Student: The target is a RidA family protein from Pseudomonadota: MQIERYETGKRMSQAVTCGGFVFLAGQVAVDAPGASIREQTTNILTRITRLLDGVGSNPTRILSATIWLADMSAFEDMNAVWDDWVPSGHAPARATVEARLAAPQYSVEIGIIAAVGN

The starting antibody Fv is: VH: QVQLVESGGGVVRPGRSLRLSCAASGFTFSNYAMNWVRQAPGKGLEWVAYISKSGLSKYYRDSVKGRFTISRDDSKNTLYLQMNSLRTEDTAVYYCAREGRLAKKKKDGDENEWVWGLGTTVTVSS VL: DIVMTQSPLSLSVTPGEPASISCRSSQSFLEDYIPLTVDWYLQKPGHSPQLLIYLTSNRASGVPDRFSGSGSGTEYTLKISRVEAEDVGVYYCMQLLLSTLTFGQGTKLEIK

Tutor: Every structure and change in binding here is a computed prediction rather than a measurement.

Student: What does the first trial, L:P35F/L:S99A, do?

Tutor: It is predicted to boost binding and becomes the parent, the design that later swaps build on. H: and L: mark the binder's heavy and light chains, each numbered sequentially; target residues have no prefix. L:Phe35 lies against Glu7 and Thr8, whereas proline met Gly9 and Gln14. L:Ala99 gives up serine's hydrogen bonds to Asp31 and Asn43. Either swap could be responsible.

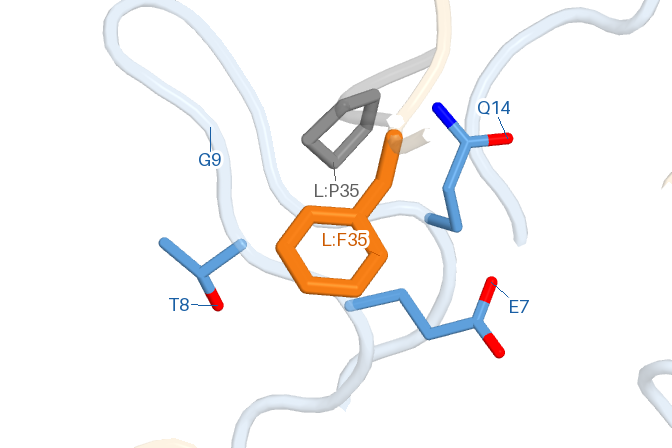
L:P35F is shown with the old side chain gray, the new one orange, and target Glu7, Thr8, Gly9 and Gln14 blue. The close-ups each come from a single predicted structure, whose polar contacts are dashed; the text follows the consensus of the predictions, so the two can differ.

Student: How about L:D32S?

Tutor: Predicted binding diminishes. L:Asp32 has no stable partner in this parent, and serine only grazes Arg11 and Met12. A negative charge near Arg11 may still be useful.

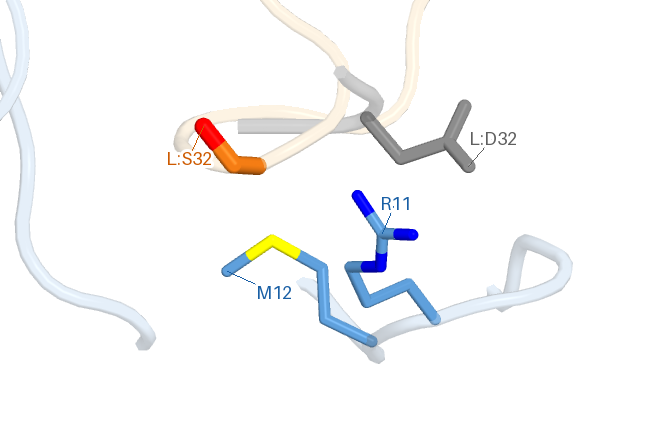
L:D32S appears near target Arg11 and Met12, with the old binder overlaid on the new pose.

Student: And H:S52R?

Tutor: That is predicted to diminish binding sharply. H:Ser52, in CDR-H2, rests against Asp53. Arginine might seem a natural partner for that acid, but the variant cannot be placed reliably. Perhaps it lacks room.

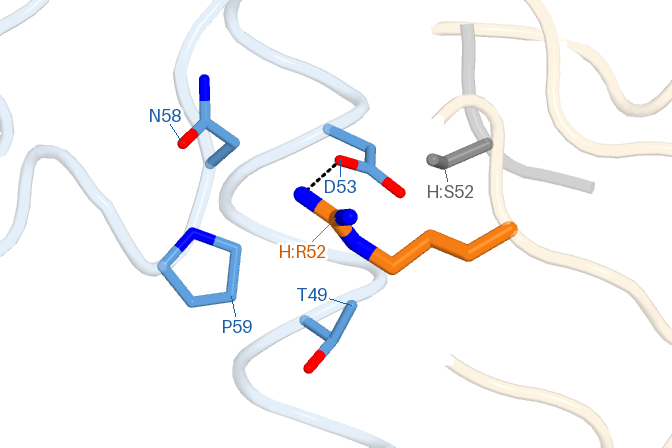
H:S52R is drawn with target Thr49, Asp53, Asn58 and Pro59.

Student: What happens with H:S52K/L:F29M?

Tutor: Modelled binding is greatly diminished. The swaps replace the serine beside Asp53 and a CDR-L1 ring touching Val30. The resulting complex is too uncertain to show which matters.

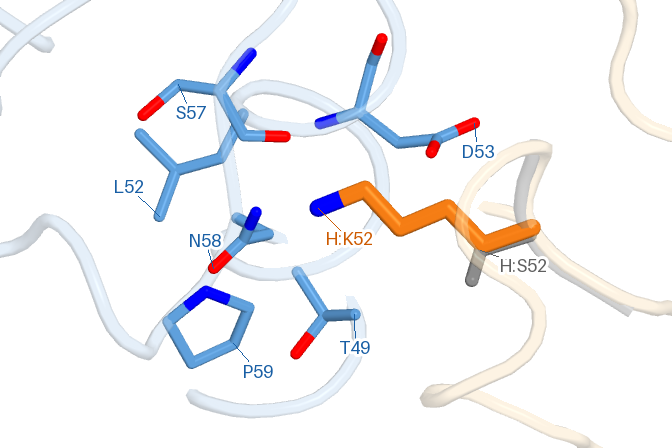
H:S52K is overlaid on the parent's pose near target Thr49, Asp53 and Asn58.

Student: What about H:D108K/L:F35L?

Tutor: This pair is predicted to boost binding, making it the new parent. Neither residue at H:108 holds a lasting target contact, and L:Leu35 meets Glu7 and Thr8 as phenylalanine does. The contacts leave the gain unexplained.

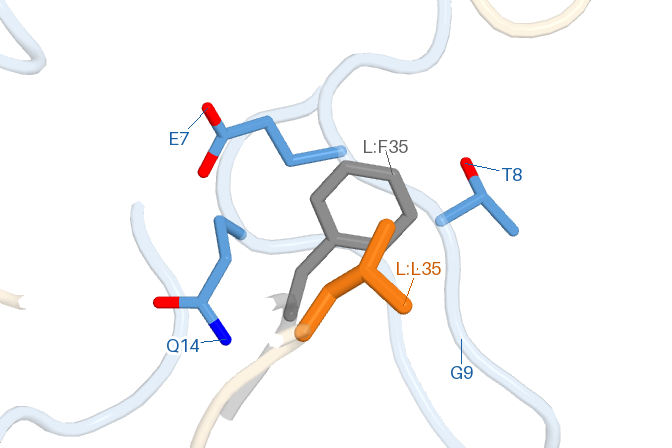
L:F35L sits beside target Glu7, Thr8, Gly9 and Gln14.

Student: Where does L:L98A lead?

Tutor: Predicted binding is essentially unchanged, so the parent stays. In CDR-L3, alanine keeps leucine's contact with Arg47 and drops the one with Asp31, suggesting the larger side chain is dispensable.

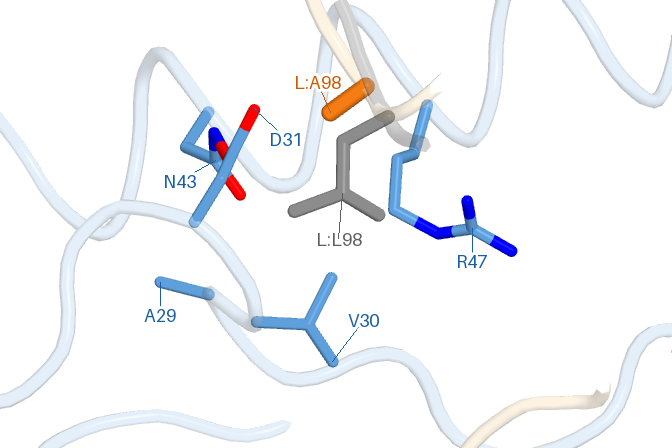
L:L98A is shown with target Val30, Asp31 and Arg47.

Student: And H:L102V/L:L97Q?

Tutor: Together they are predicted to diminish binding. H:Leu102, in CDR-H3, spans Tyr6, Glu7, Leu51 and Gly54, while the shorter valine reaches only Tyr6. L:Gln97 trades contact with Asp31 for a backbone hydrogen bond to Arg47. Lost hydrophobic reach is a plausible cause, though the swaps aren't separated.

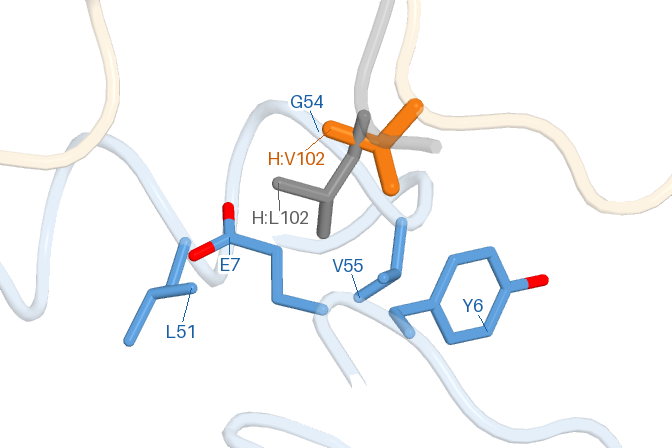
H:L102V appears among target Tyr6, Glu7, Leu51 and Gly54.

Student: How does L:Y33L fare?

Tutor: Binding is expected to diminish. L:Tyr33 lies against both Val28 and Tyr106, but leucine retains only Tyr106. The broad ring probably covers this hydrophobic patch better.

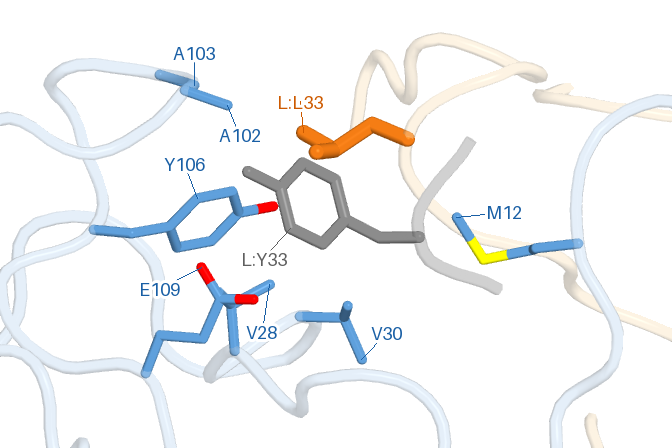
L:Y33L is drawn near target Val28, Ala102 and Tyr106.

Student: What comes of H:S54T/L:L98F?

Tutor: The pair diminishes predicted binding. H:Thr54 meets Asn58 instead of brushing Asp53, and L:Phe98 adds Val30 and a backbone hydrogen bond to Arg50. However, L:Ile34 loses Val30 and H:Ser52 loses Asp53, so the added bulk may displace useful neighbors.

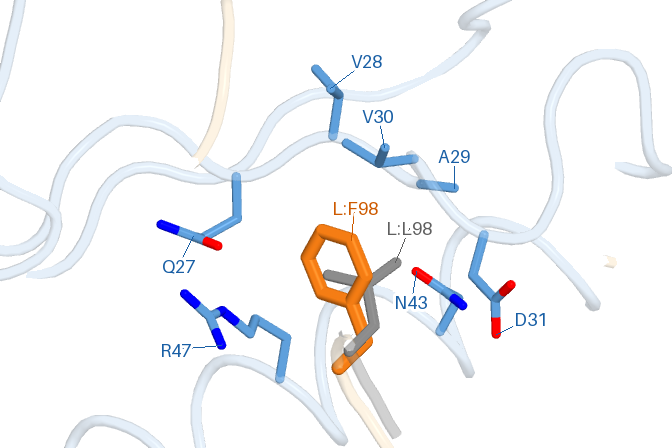
L:L98F is shown beside target Val30, Asp31 and Arg47.

Student: And L:A99L?

Tutor: It is predicted to diminish binding. Leucine keeps alanine's backbone hydrogen bond to Arg50 and adds contacts with Asp31, Asn43, Thr46 and Arg47. Meanwhile, CDR-H2 loses contacts at Asp53 and Asn58, plus H:Tyr59's hydrogen bond to Thr49. The local gain seems to cost the heavy chain its fit.

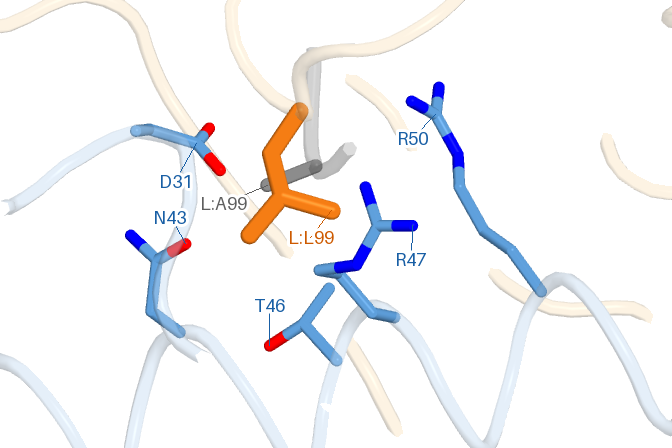
L:A99L sits among target Asp31, Asn43, Thr46, Arg47 and Arg50.

Student: What does H:Y50Q/H:Y59E do?

Tutor: Computed binding diminishes steeply. H:Tyr50 leans on Arg50, which glutamine hardly reaches. H:Tyr59 covers Thr46 and Thr49 and hydrogen-bonds to the latter, whereas glutamate engages only Thr46. Flexible polar side chains appear to be poor substitutes for rings along this target helix.

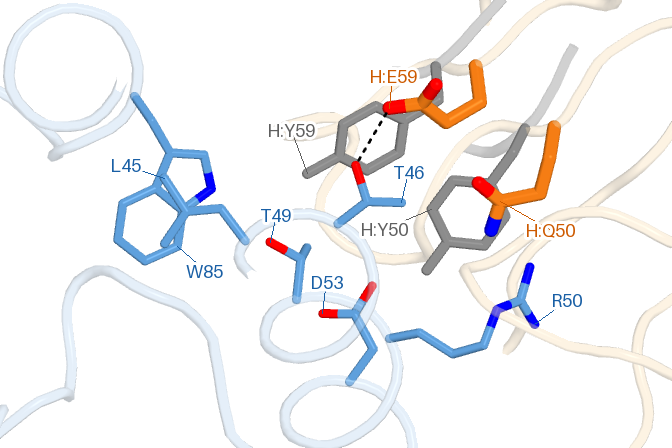
H:Y50Q/H:Y59E is drawn with target Thr46, Thr49, Arg50 and Asp53.

Student: How about H:K105D?

Tutor: This swap is predicted to diminish binding. Aspartate preserves the backbone hydrogen bond with Arg5, on a target strand, but loses lysine's contact with Thr8. Shorter reach or the reversed charge could account for it.

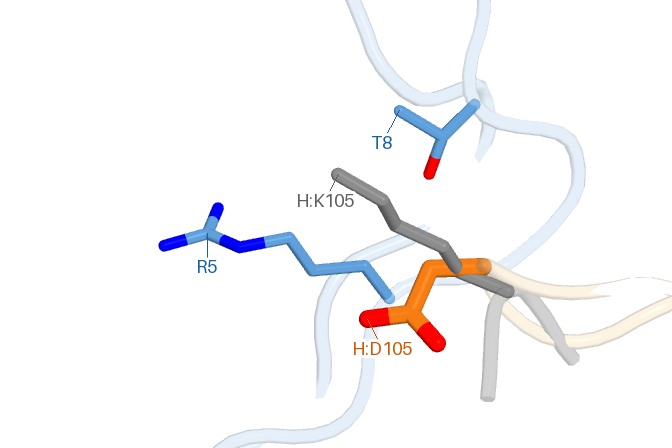
H:K105D appears beside target Arg5 and Thr8.

Student: And H:K53G?

Tutor: Predicted binding gets a boost, and this becomes the parent. Glycine sheds lysine's side-chain contacts with Asp53 but keeps the backbone hydrogen bond to it. H:Leu102 gains Val55 and a backbone hydrogen bond with Gly54, while L:Leu97 picks up Glu7. Removing the side chain may let the loops settle closer.

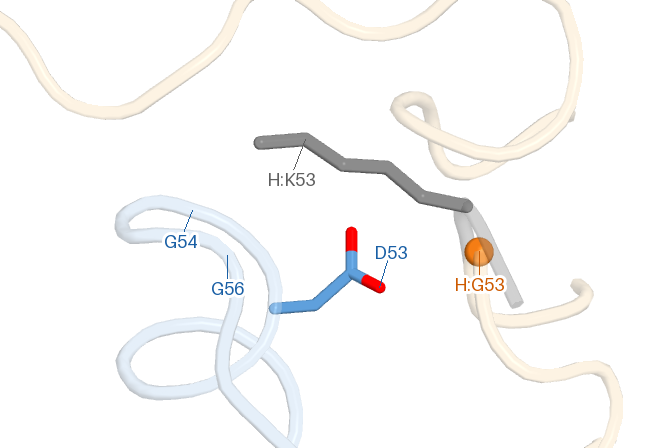
H:K53G is shown with target Asp53, Gly54 and Gly56.

Student: What happens with H:Y59T/H:A103I?

Tutor: They are predicted to diminish binding greatly. H:Thr59 keeps Thr46 but loses Thr49. H:Ile103 exchanges alanine's backbone hydrogen bonds with Glu7 for contacts at Gly54 and Val55, and H:Lys105 loses its bond to Arg5. Both the missing ring and a shifted CDR-H3 could contribute.

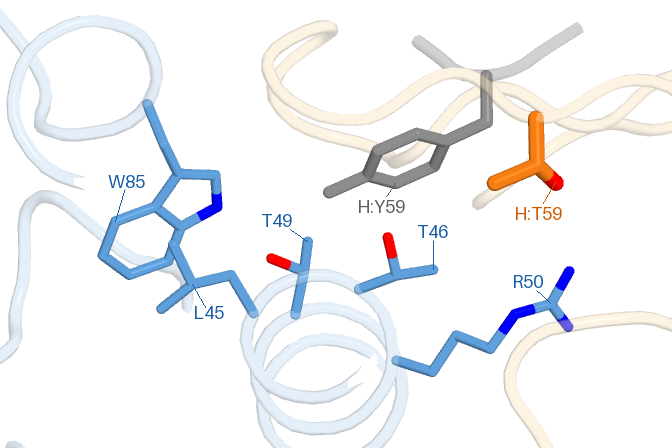
H:Y59T is drawn near target Thr46, Thr49 and Arg50.

Student: What about H:L56F/H:Y59N?

Tutor: Modelled binding is again sharply diminished. H:Phe56 keeps Thr60 but trades Asn58 for Pro87, and H:Asn59 merely skims Thr46. Each replacement of H:Tyr59 loses its Thr49 contact and fares much worse, which implicates the tyrosine, although another swap always accompanies it.

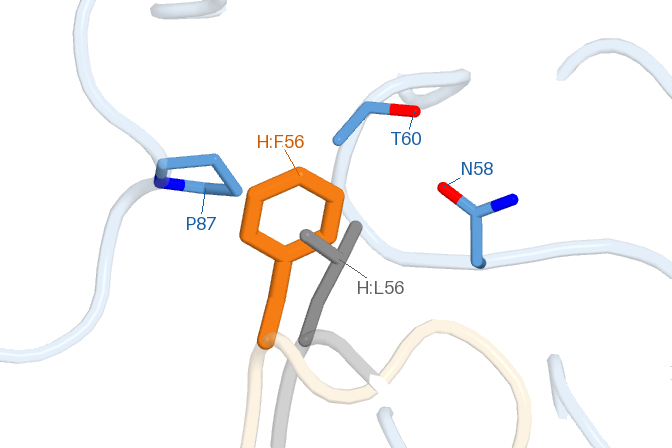
H:L56F appears with target Asn58, Thr60 and Pro87.

Student: And H:S52K/L:L55F?

Tutor: Binding is predicted to diminish severely. In the parent, H:Ser52 just brushes Asp53, as L:Leu55 does Glu7. The variant has no dependable placement, like the others with a long, positive residue at H:52.

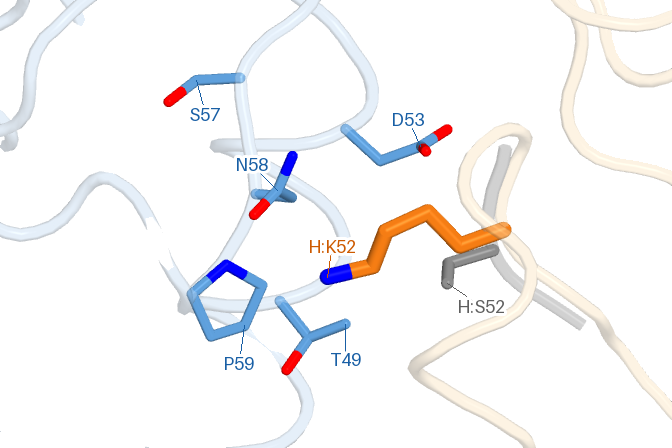
H:S52K is superimposed on the parent's pose beside target Thr49, Asp53 and Asn58.

Student: How does H:K104E/L:Y33L turn out?

Tutor: It strongly diminishes predicted binding. H:Lys104 lies along Glu4 and Tyr6; glutamate holds neither, perhaps repelled by Glu4. L:Leu33 loses Val28 and a backbone hydrogen bond to Gln14. The drop exceeds that for L:Y33L alone, suggesting H:K104E adds harm, though the parents differ.

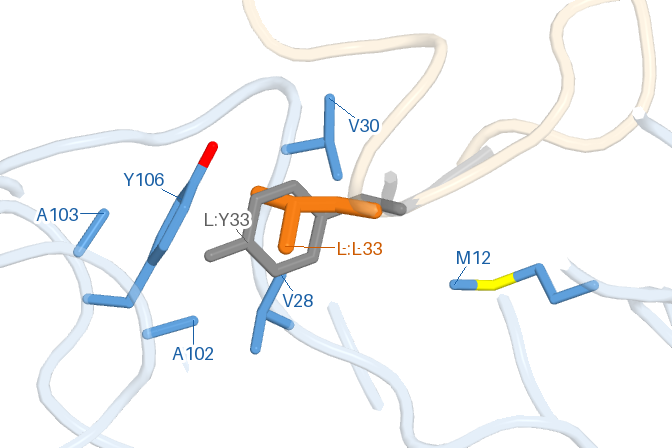
L:Y33L is shown among target Met12, Val28 and Tyr106.

Student: Which design is best overall?

Tutor: The one carrying H:K53G/H:D108K/L:P35L/L:S99A. These swaps are predicted to boost binding greatly over the start, with moderate confidence in the modelled interface.

Its sequence is: VH: QVQLVESGGGVVRPGRSLRLSCAASGFTFSNYAMNWVRQAPGKGLEWVAYISGSGLSKYYRDSVKGRFTISRDDSKNTLYLQMNSLRTEDTAVYYCAREGRLAKKKKKGDENEWVWGLGTTVTVSS VL: DIVMTQSPLSLSVTPGEPASISCRSSQSFLEDYILLTVDWYLQKPGHSPQLLIYLTSNRASGVPDRFSGSGSGTEYTLKISRVEAEDVGVYYCMQLLLATLTFGQGTKLEIK

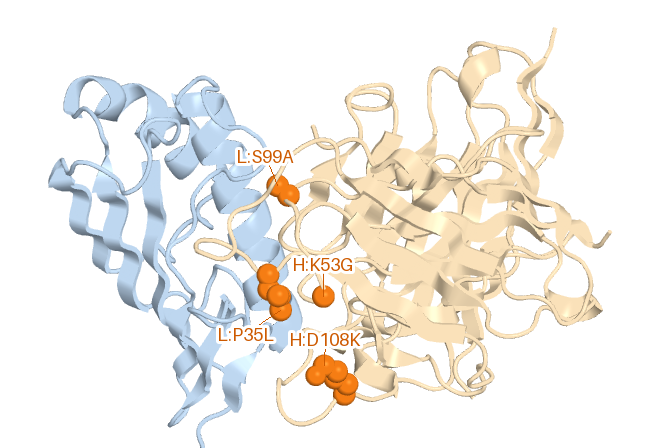
The final complex shows the target in pale blue, the binder in pale orange, and side chains changed from the start as orange spheres.

Student: So what does this target want from a binder?

Tutor: The predictions favor aromatic rings at H:50 and H:59 against the helix bearing Thr46, Thr49 and Arg50, and at L:33 against Val28 and Tyr106. In CDR-H3, they favor leucine's hydrophobic reach at H:102, backbone bonds from H:Ala103 and H:Lys105 to Glu7 and Arg5, and lysines over acids at H:104 and H:105. In the final model, L:Asp32 forms a salt bridge with Arg11, as the untested H:Glu99 does with Arg50.

Elsewhere they favor small residues: serine at H:52, glycine at H:53 and alanine at L:99. They argue against long, positive side chains at H:52, and against bulk at L:99 that gains local contacts at the expense of CDR-H2.